The starting design is a nanobody that sits against a partly helical face of a DUF1858 domain-containing protein from Halobacteroidaceae. All structures and outcomes here are computed predictions, and none has been tested by experiment.

The target: MKIKKDMYVLDVLKEYPEVKKVLSDYGLSCSGCLGVDSAQIEEIAFNHEIDLESLLADLNKAVEKMEEKEE

The starting binder: QVQLVETGGGLVQAGGSLRLSCAASGNTEGIDAEGWFRQAPGKQRELVAAIFSSGRITYADSVKGRFTISRDNTKGSVYLQMNSLKPEDTAVYYCAARLYISEYSAKLYWGRGTQVTVSS

Modelled complex:
């Protein structure tokens, strides 16, 4: 798994732009909402009542899909 | 498993103060985040304040400067000091704690909630 709970959301978005859709689907597209811009993944999960396992799984699935394009 | 019990709720006049306490019991080793959420009738539950094992603290914009979250690491208790209360702060307040499982997962526990009513 490339994306871990202690990574910063902005760093993840910079490295893996494909995760933007996943975050939007969880309702996390609001700039500045509860510190999403400056938060770690585990913080936004807690603050927004999002299941951390599900969020991490969905984020990493998007990254795995991008990596499979290298075939 | 973790059990969370909130205390300190009640009725208070606008402008008043309340202090909520959250006592955690059970297997509390590995709790890495704790916080307070609230739900007013007919609304979605929302974050009020969170405190993380890193020392980071988050407040909802609506409570910044009025509410203070703190933790007693010795007891594992979490407190919410609520000052300058407004009628719109009326809600059931829930304590939540997150238990670390791995760098990819955690388990979230909730208390039963305590009613806070702010009269105008």
């Amino acid at each position: 798994m490339k994306i871990k709970k202690d990574m910063y959301v902005l760093d993840v978005l910079k490295e893996y732009p494909e995760v933007k859709k996943v975050l939007s689907d969880y309702g996390l597209s609001c700039s500045g909402c509860l510190g999403v811009d400056s938060a770690q993944i585990e913080e936004i999960a807690f603050n927004h009542e999002i299941d951390l396992e599900s969020l991490l799984a969905d984020l990493n699935k998007a990254v795995e899909k991008m990596e499979e394009k290298e075939e | 498993q973790v059990q969370l019990v909130e205390t300190g709720g009640g009725l208070v006049q606008a402008g008043g103060s309340l202090r909520l306490s959250c006592a955690a019991s059970g297997n509390t080793e590995g709790i890495d985040a704790e916080g307070w959420f609230r739900q007013a009738p007919g609304k979605q539950r929302e974050l009020v304040a969170a405190i993380f094992s890193s020392g980071r603290i988050t407040y909802a914009d609506s409570v910044k400067g009025r509410f203070t979250i703190s933790r007693d690491n010795t007891k594992g208790s979490v407190y919410l000091q609520m000052n300058s209360l407004k009628p719109e702060d009326t809600a059931v307040y829930y304590c939540a704690a997150r238990l670390y499982i791995s760098e990819y997962s955690a388990k979230l526990y909730w208390g039963r909630g305590t009613q806070v009513t702010v009269s105008s």

Residues are numbered sequentially along each chain, not by an antibody scheme. The target's Phe46 lies among the binder's Ala33, Phe37, Ala50, Phe52, Ala96, Arg98 and Leu108. Around it, binder Arg45, Arg56 and Arg98 form salt bridges with target Glu49, Glu43 and Glu42, respectively. The binder's CDR3 loop also reaches the target's N-terminus, at Met1, Lys4 and Lys5. Each candidate is built on the working design, meaning the best so far, and compared with it.

The first candidate has aspartate in place of Tyr104 and leucine in place of Ala106, which together are expected to weaken the complex. In the starting CDR3, Tyr104 hydrogen-bonds to the backbone of target Met1 and rests against Met1, Lys4 and Leu56, while Ala106 only grazes target Leu52 and Glu53. The candidate cannot be placed reliably on the target, and this comparison alone cannot say which substitution is responsible. The pair is dropped.

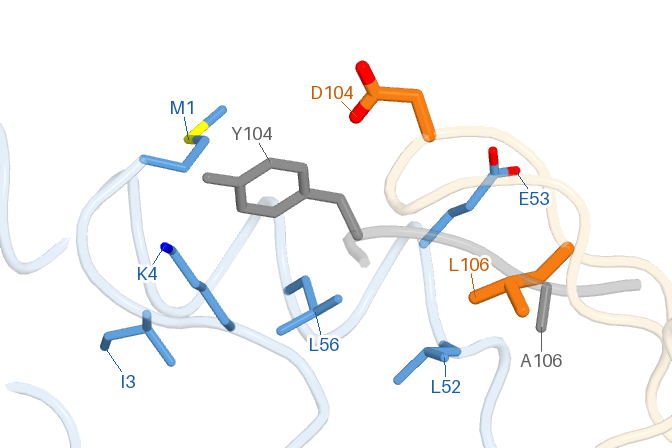
Aspartate in place of Tyr104 and leucine in place of Ala106, laid onto the earlier pose near target Met1, Lys4, Leu52 and Glu53, with old side chains gray, new ones orange and target residues blue. The close-ups each come from a single predicted structure, whose polar contacts are dashed; only those that persist from model to model count as bonds in the text.

Next, CDR2 takes glutamate in place of Ala50 and leucine in place of Phe52, and the predicted grip loosens sharply. Both original residues touch target Phe46, with Phe52 also meeting target Glu43. No dependable pose emerges. Burying a charge beside the target's ring could be costly, as could losing an aromatic neighbour, and neither substitution is kept.

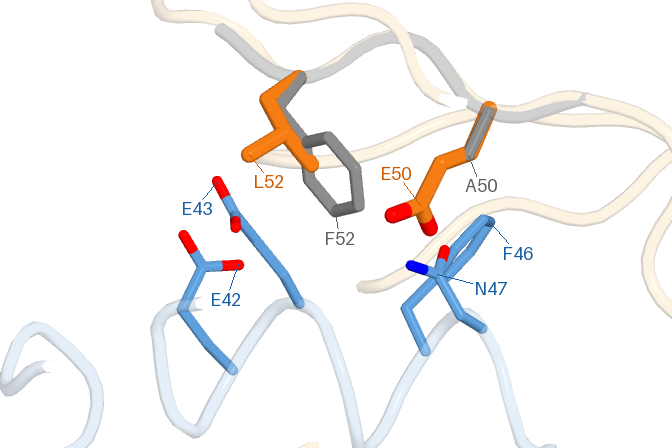
Glutamate in place of Ala50 and leucine in place of Phe52, laid onto the earlier pose beside target Glu43 and Phe46.

A candidate with lysine in place of Tyr59 and leucine in place of Ala96 is modelled to associate less readily than the working design. Tyr59, in CDR2, hardly reaches target Leu34, whereas Ala96, in CDR3, lies directly against target Phe46. Leucine may crowd that ring, but the new geometry is uncertain and the lysine could also contribute. Both are set aside.

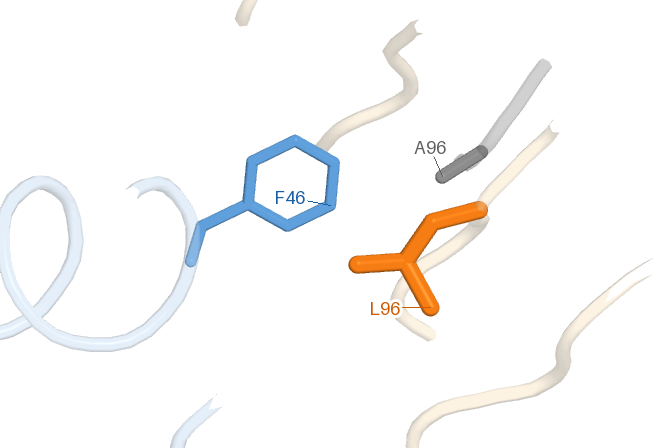
Leucine in place of Ala96, next to target Phe46.

Methionine in place of the binder's Glu34 is expected to leave the complex about as stable as before. This CDR1 position only brushes target Phe46 with either side chain, so removing the charge brings no real new contact. Glutamate stays.

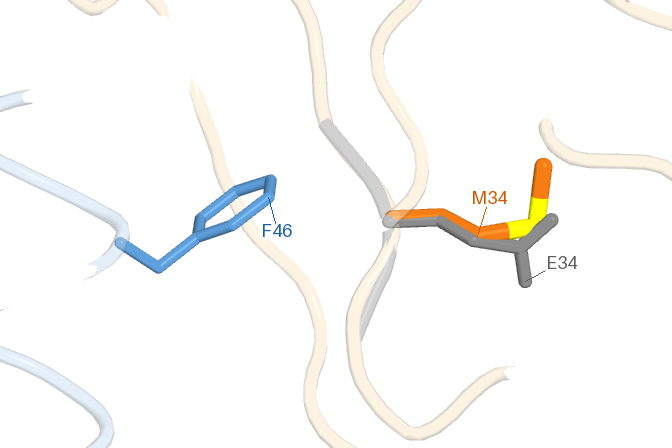
Methionine in place of Glu34, near target Phe46.

CDR3 is then altered by proline in place of Glu103 and phenylalanine in place of Tyr104, and the computed grip becomes much looser. Glu103 ordinarily forms a salt bridge with target Lys4 and a backbone-to-backbone hydrogen bond with target Lys5, while Tyr104 lies against target Met1. Proline removes the charge and the backbone NH and restricts the loop's shape, and phenylalanine lacks tyrosine's hydroxyl. Without a trustworthy pose, any of these remains a possible cause. The working design stands.

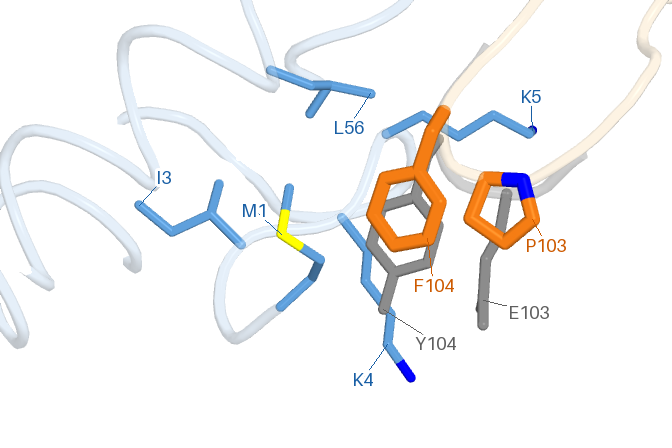
Proline in place of Glu103 and phenylalanine in place of Tyr104, by target Met1, Lys4 and Lys5.

With isoleucine in place of Arg98, the binder is predicted to associate less readily. This CDR3 arginine pairs with the charge of target Glu42, hydrogen-bonds to its backbone, and lies along both Glu42 and Phe46. The candidate's position is unresolved, but a short, branched hydrocarbon cannot supply those polar interactions, which probably explains the loss. Arginine is retained.

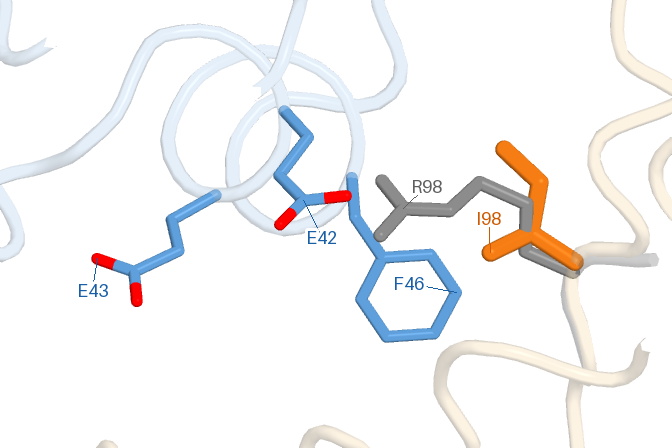
Isoleucine in place of Arg98, with target Glu42, Glu43 and Phe46.

Leucine in place of the binder's Glu34 is expected to make little difference to the complex. Like methionine, it stays at the fringe of target Phe46, apparently too peripheral for its hydrophobicity to matter. It is not carried forward.

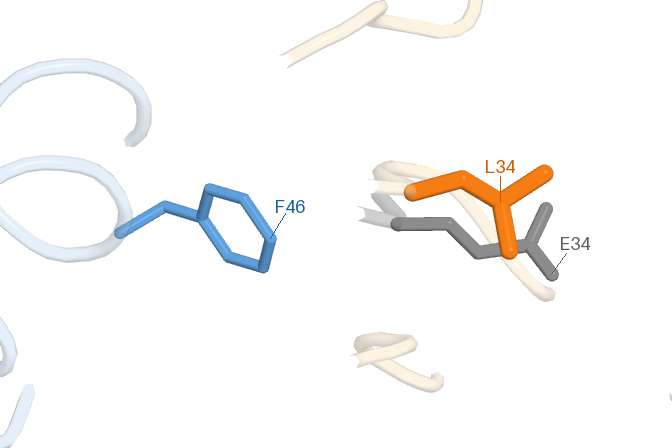
Leucine in place of Glu34, near target Phe46.

The binder now receives aspartate in place of Tyr104 on its own, and its predicted grip tightens greatly. Tyrosine's contacts with target Met1, Lys4 and Leu56 disappear, and the aspartate merely skims target Glu53. Elsewhere, binder Arg98 and Tyr100 gain contact with target Leu52 and binder Glu103 with target Met1, although Ser105 gives up a hydrogen bond to target Glu53.

The benefit therefore seems to come from CDR3 settling differently, more than from any bond made by aspartate. It also suggests that leucine at 106 was the liability in the first candidate. Asp104 joins the working design.

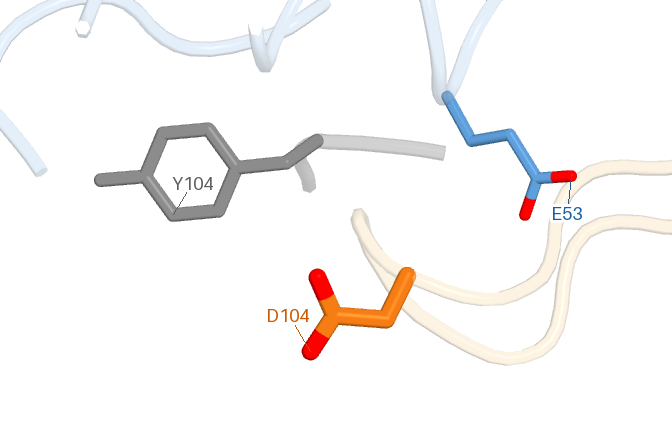
Aspartate in place of Tyr104 near target Glu53, with the old binder laid onto the new pose.

A candidate carrying alanine in place of Arg98 and asparagine in place of Ser105 is modelled to associate far less readily than this new working design. Arg98 now touches target Leu52 as well as Glu42 and Phe46, and Ser105 has a backbone hydrogen bond with target Glu53. No reliable arrangement is found. Losing most of the arginine side chain is a plausible cause, though asparagine may share the blame, and both are discarded.

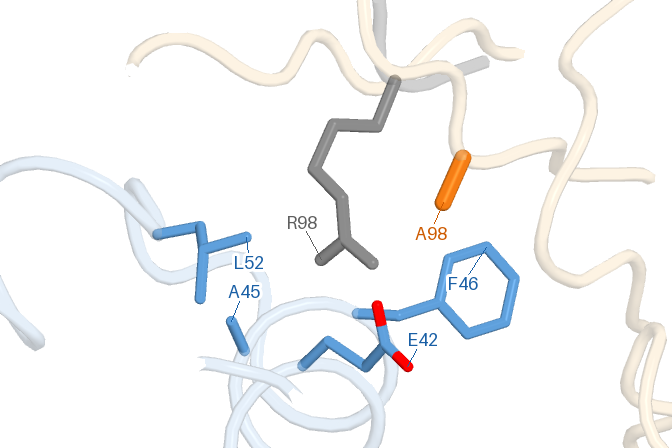
Alanine in place of Arg98, with target Glu42, Phe46 and Leu52.

Glutamine in place of Arg98, together with leucine in place of Ser105, is expected to weaken the complex severely. Glutamine can donate hydrogen bonds, but it is shorter than arginine and cannot form the salt bridge to target Glu42. That reading fits the other replacements at 98, although the pose is again uncertain and leucine's share is unknown. Neither is adopted.

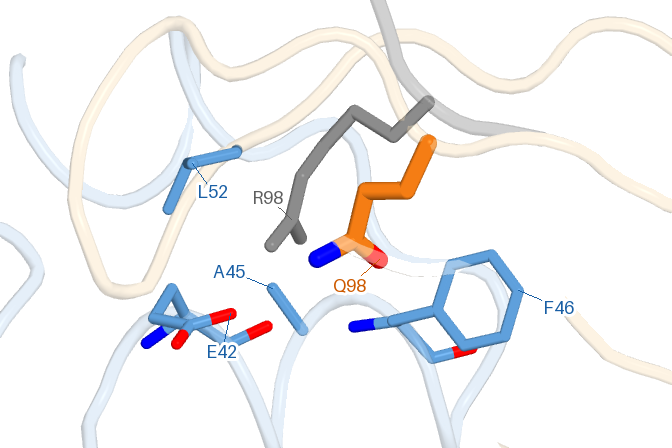
Glutamine in place of Arg98, laid onto the earlier pose with target Glu42, Phe46 and Leu52.

CDR1 is altered by serine in place of Gly35, and the modelled grip slackens dramatically. Glycine makes only glancing contact with target Phe46, and the candidate has no well-defined pose, so the contacts do not explain the loss. There may simply be no room for a side chain here. Glycine stays.

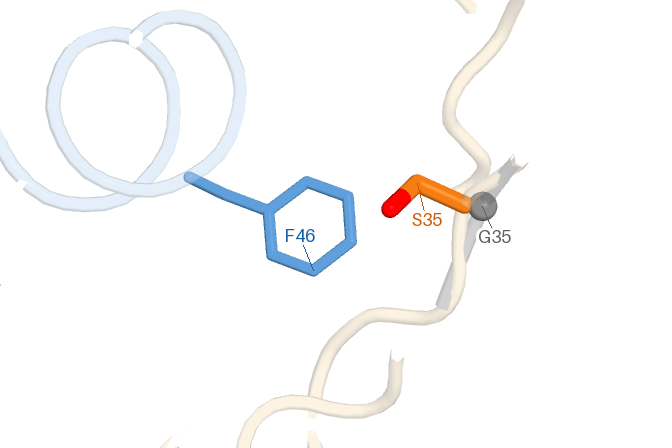
Serine in place of Gly35, laid onto the earlier pose beside target Phe46.

Methionine in place of Glu34 returns, now alongside Asp104, and is predicted to associate about as readily as the working design. Once more, old and new side chains scarcely meet target Phe46, and the working design is left alone.

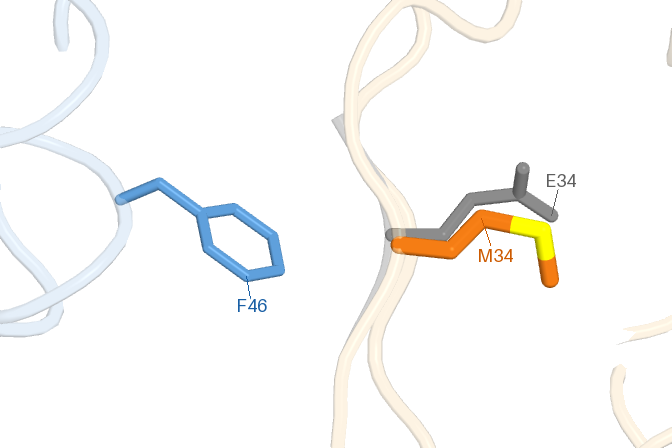
Methionine in place of Glu34, shown with target Phe46.

Phenylalanine in place of Tyr100 and leucine in place of Ala106 are expected to weaken the complex substantially. Tyr100 rests against target Lys5 and Leu52, whereas phenylalanine keeps only a faint touch on Lys5. Leu106 preserves alanine's contact with target Leu52 and its backbone hydrogen bond with Glu53. Meanwhile, binder Arg98 loses target Leu52 and binder Glu103 loses target Met1. The pair may disturb the loop arrangement that came with Asp104, and it is dropped.

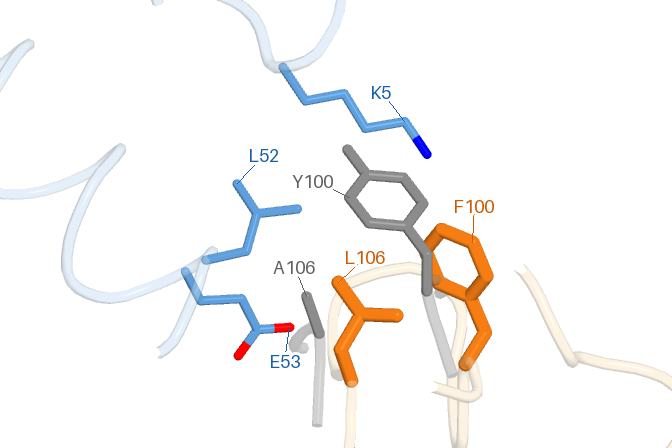
Phenylalanine in place of Tyr100 and leucine in place of Ala106, with target Lys5, Leu52 and Glu53.

The binder next takes asparagine in place of Thr58 and tyrosine in place of Ala106, and its computed grip tightens. In CDR2, Asn58 keeps a hydrogen bond to target Asn47 but loses threonine's packing there. Tyr106 lies against target Leu52, without the earlier backbone hydrogen bond to Glu53. Binder Arg98 and Tyr100 both leave target Leu52, and Tyr100 also leaves target Lys5.

Perhaps the broad tyrosine ring takes over the job of covering that hydrophobic leucine. The contacts show no obvious net gain, however, and neither substitution can be credited alone. Both enter the working design.

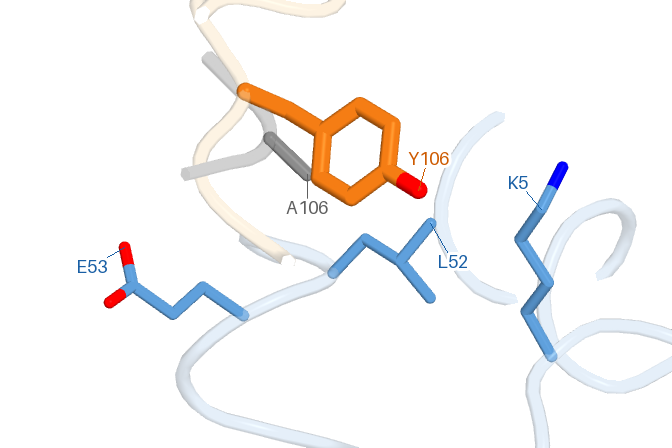
Tyrosine in place of Ala106, with target Lys5, Leu52 and Glu53.

With arginine in place of Ser105, the candidate is modelled to associate about as readily as the working design. Serine by now only grazes target Glu53. Arginine lies against it more fully but forms no salt bridge, a reminder that neighbouring opposite charges need not pair. Serine remains.

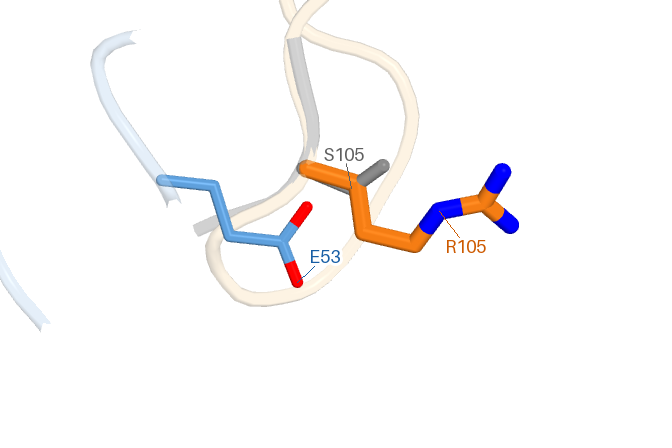
Arginine in place of Ser105, beside target Glu53.

Alanine in place of Asp32 and histidine in place of Tyr106 are expected to make the complex much weaker. Asp32, in CDR1, began in a salt bridge with target Lys5 but now sits near the like charge of target Glu42, and alanine makes no lasting contact. His106 hydrogen-bonds with target Glu53 but gives up the packing on Leu52. Since removing a repulsion should if anything help, the lost cover on Leu52 is the likelier cause, though it is not isolated. Neither substitution is kept.

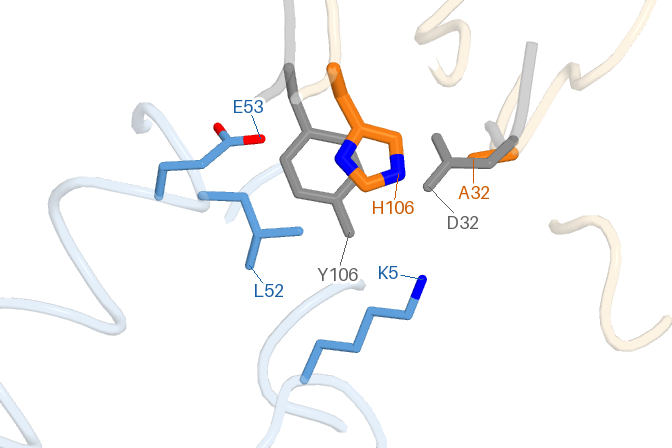
Alanine in place of Asp32 and histidine in place of Tyr106, with target Lys5, Leu52 and Glu53.

CDR3 is altered by proline in place of Leu108, and the predicted grip stays much as it was. Leucine touches target Phe46, while proline has no consistent contact with the target, so this part of the ring's surroundings appears dispensable. With nothing gained, leucine stays.

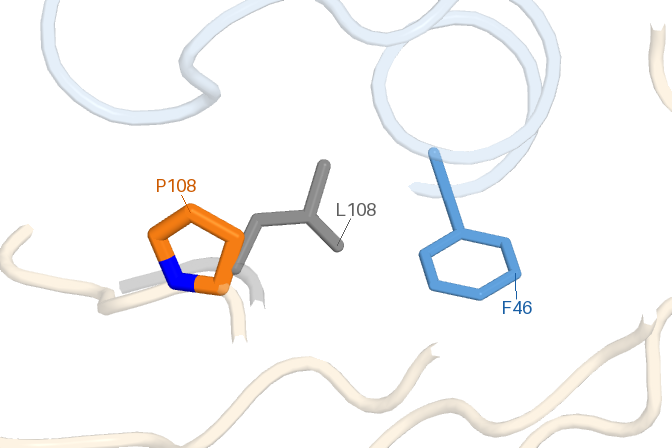
Proline in place of Leu108, near target Phe46.

A candidate with tyrosine in place of the binder's Phe52 and valine in place of Tyr106 is predicted to associate far less readily. Tyrosine adds a hydroxyl to a ring that lies against target Glu43 and Phe46, and valine has much less reach toward target Leu52. Either could hurt, but there is no convincing pose to inspect. Both are set aside.

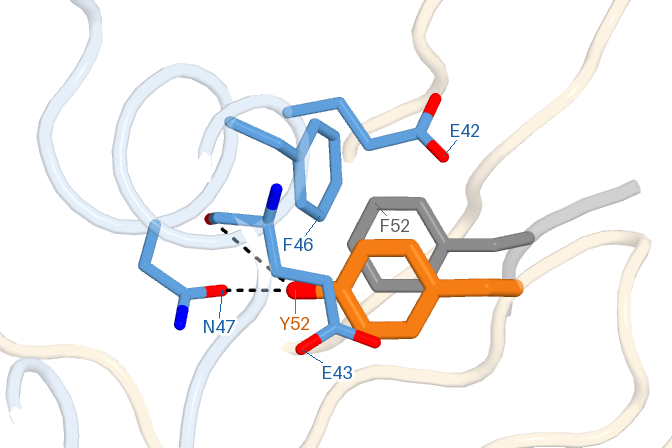
Tyrosine in place of Phe52, with target Glu42, Glu43, Phe46 and Asn47.

The best design overall has asparagine in place of Thr58, aspartate in place of Tyr104 and tyrosine in place of Ala106. Its interface is modelled with confidence, and it is predicted to bind far better than the starting design.

Its sequence: QVQLVETGGGLVQAGGSLRLSCAASGNTEGIDAEGWFRQAPGKQRELVAAIFSSGRINYADSVKGRFTISRDNTKGSVYLQMNSLKPEDTAVYYCAARLYISEDSYKLYWGRGTQVTVSS

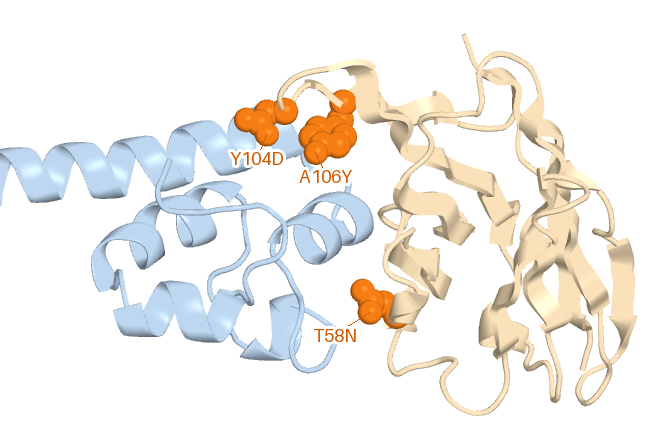
The whole final complex, with the target pale blue, the binder pale orange, and the substituted Asn58, Asp104 and Tyr106 side chains as orange spheres.

For this target, the predictions favor a close-fitting pocket around its Phe46, built from small binder residues at 33, 50 and 96 and phenylalanines at 37 and 52, with glycine kept at 35. They favor arginines at 45, 56 and 98 to meet the target's Glu49, Glu43 and Glu42. Of these arginines only Arg98 was varied, and every candidate lacking it fares worse. Position 58 holds a hydrogen bond to target Asn47 as either threonine or asparagine. In CDR3, the clearest predicted gain comes from aspartate rather than tyrosine at 104, and paired substitutions suggest a tyrosine at 106 to cover target Leu52.

The predictions argue against replacing Arg98 or Gly35. More tentatively, because the evidence comes from pairs, they disfavor charge or bulk at the pocket's Ala50 and Ala96, changes to Phe52, proline at 103, and leucine, histidine or valine at 106. Hydrophobic residues at binder position 34, arginine at 105 and proline at 108 appear to be tolerated but bring no predicted advantage.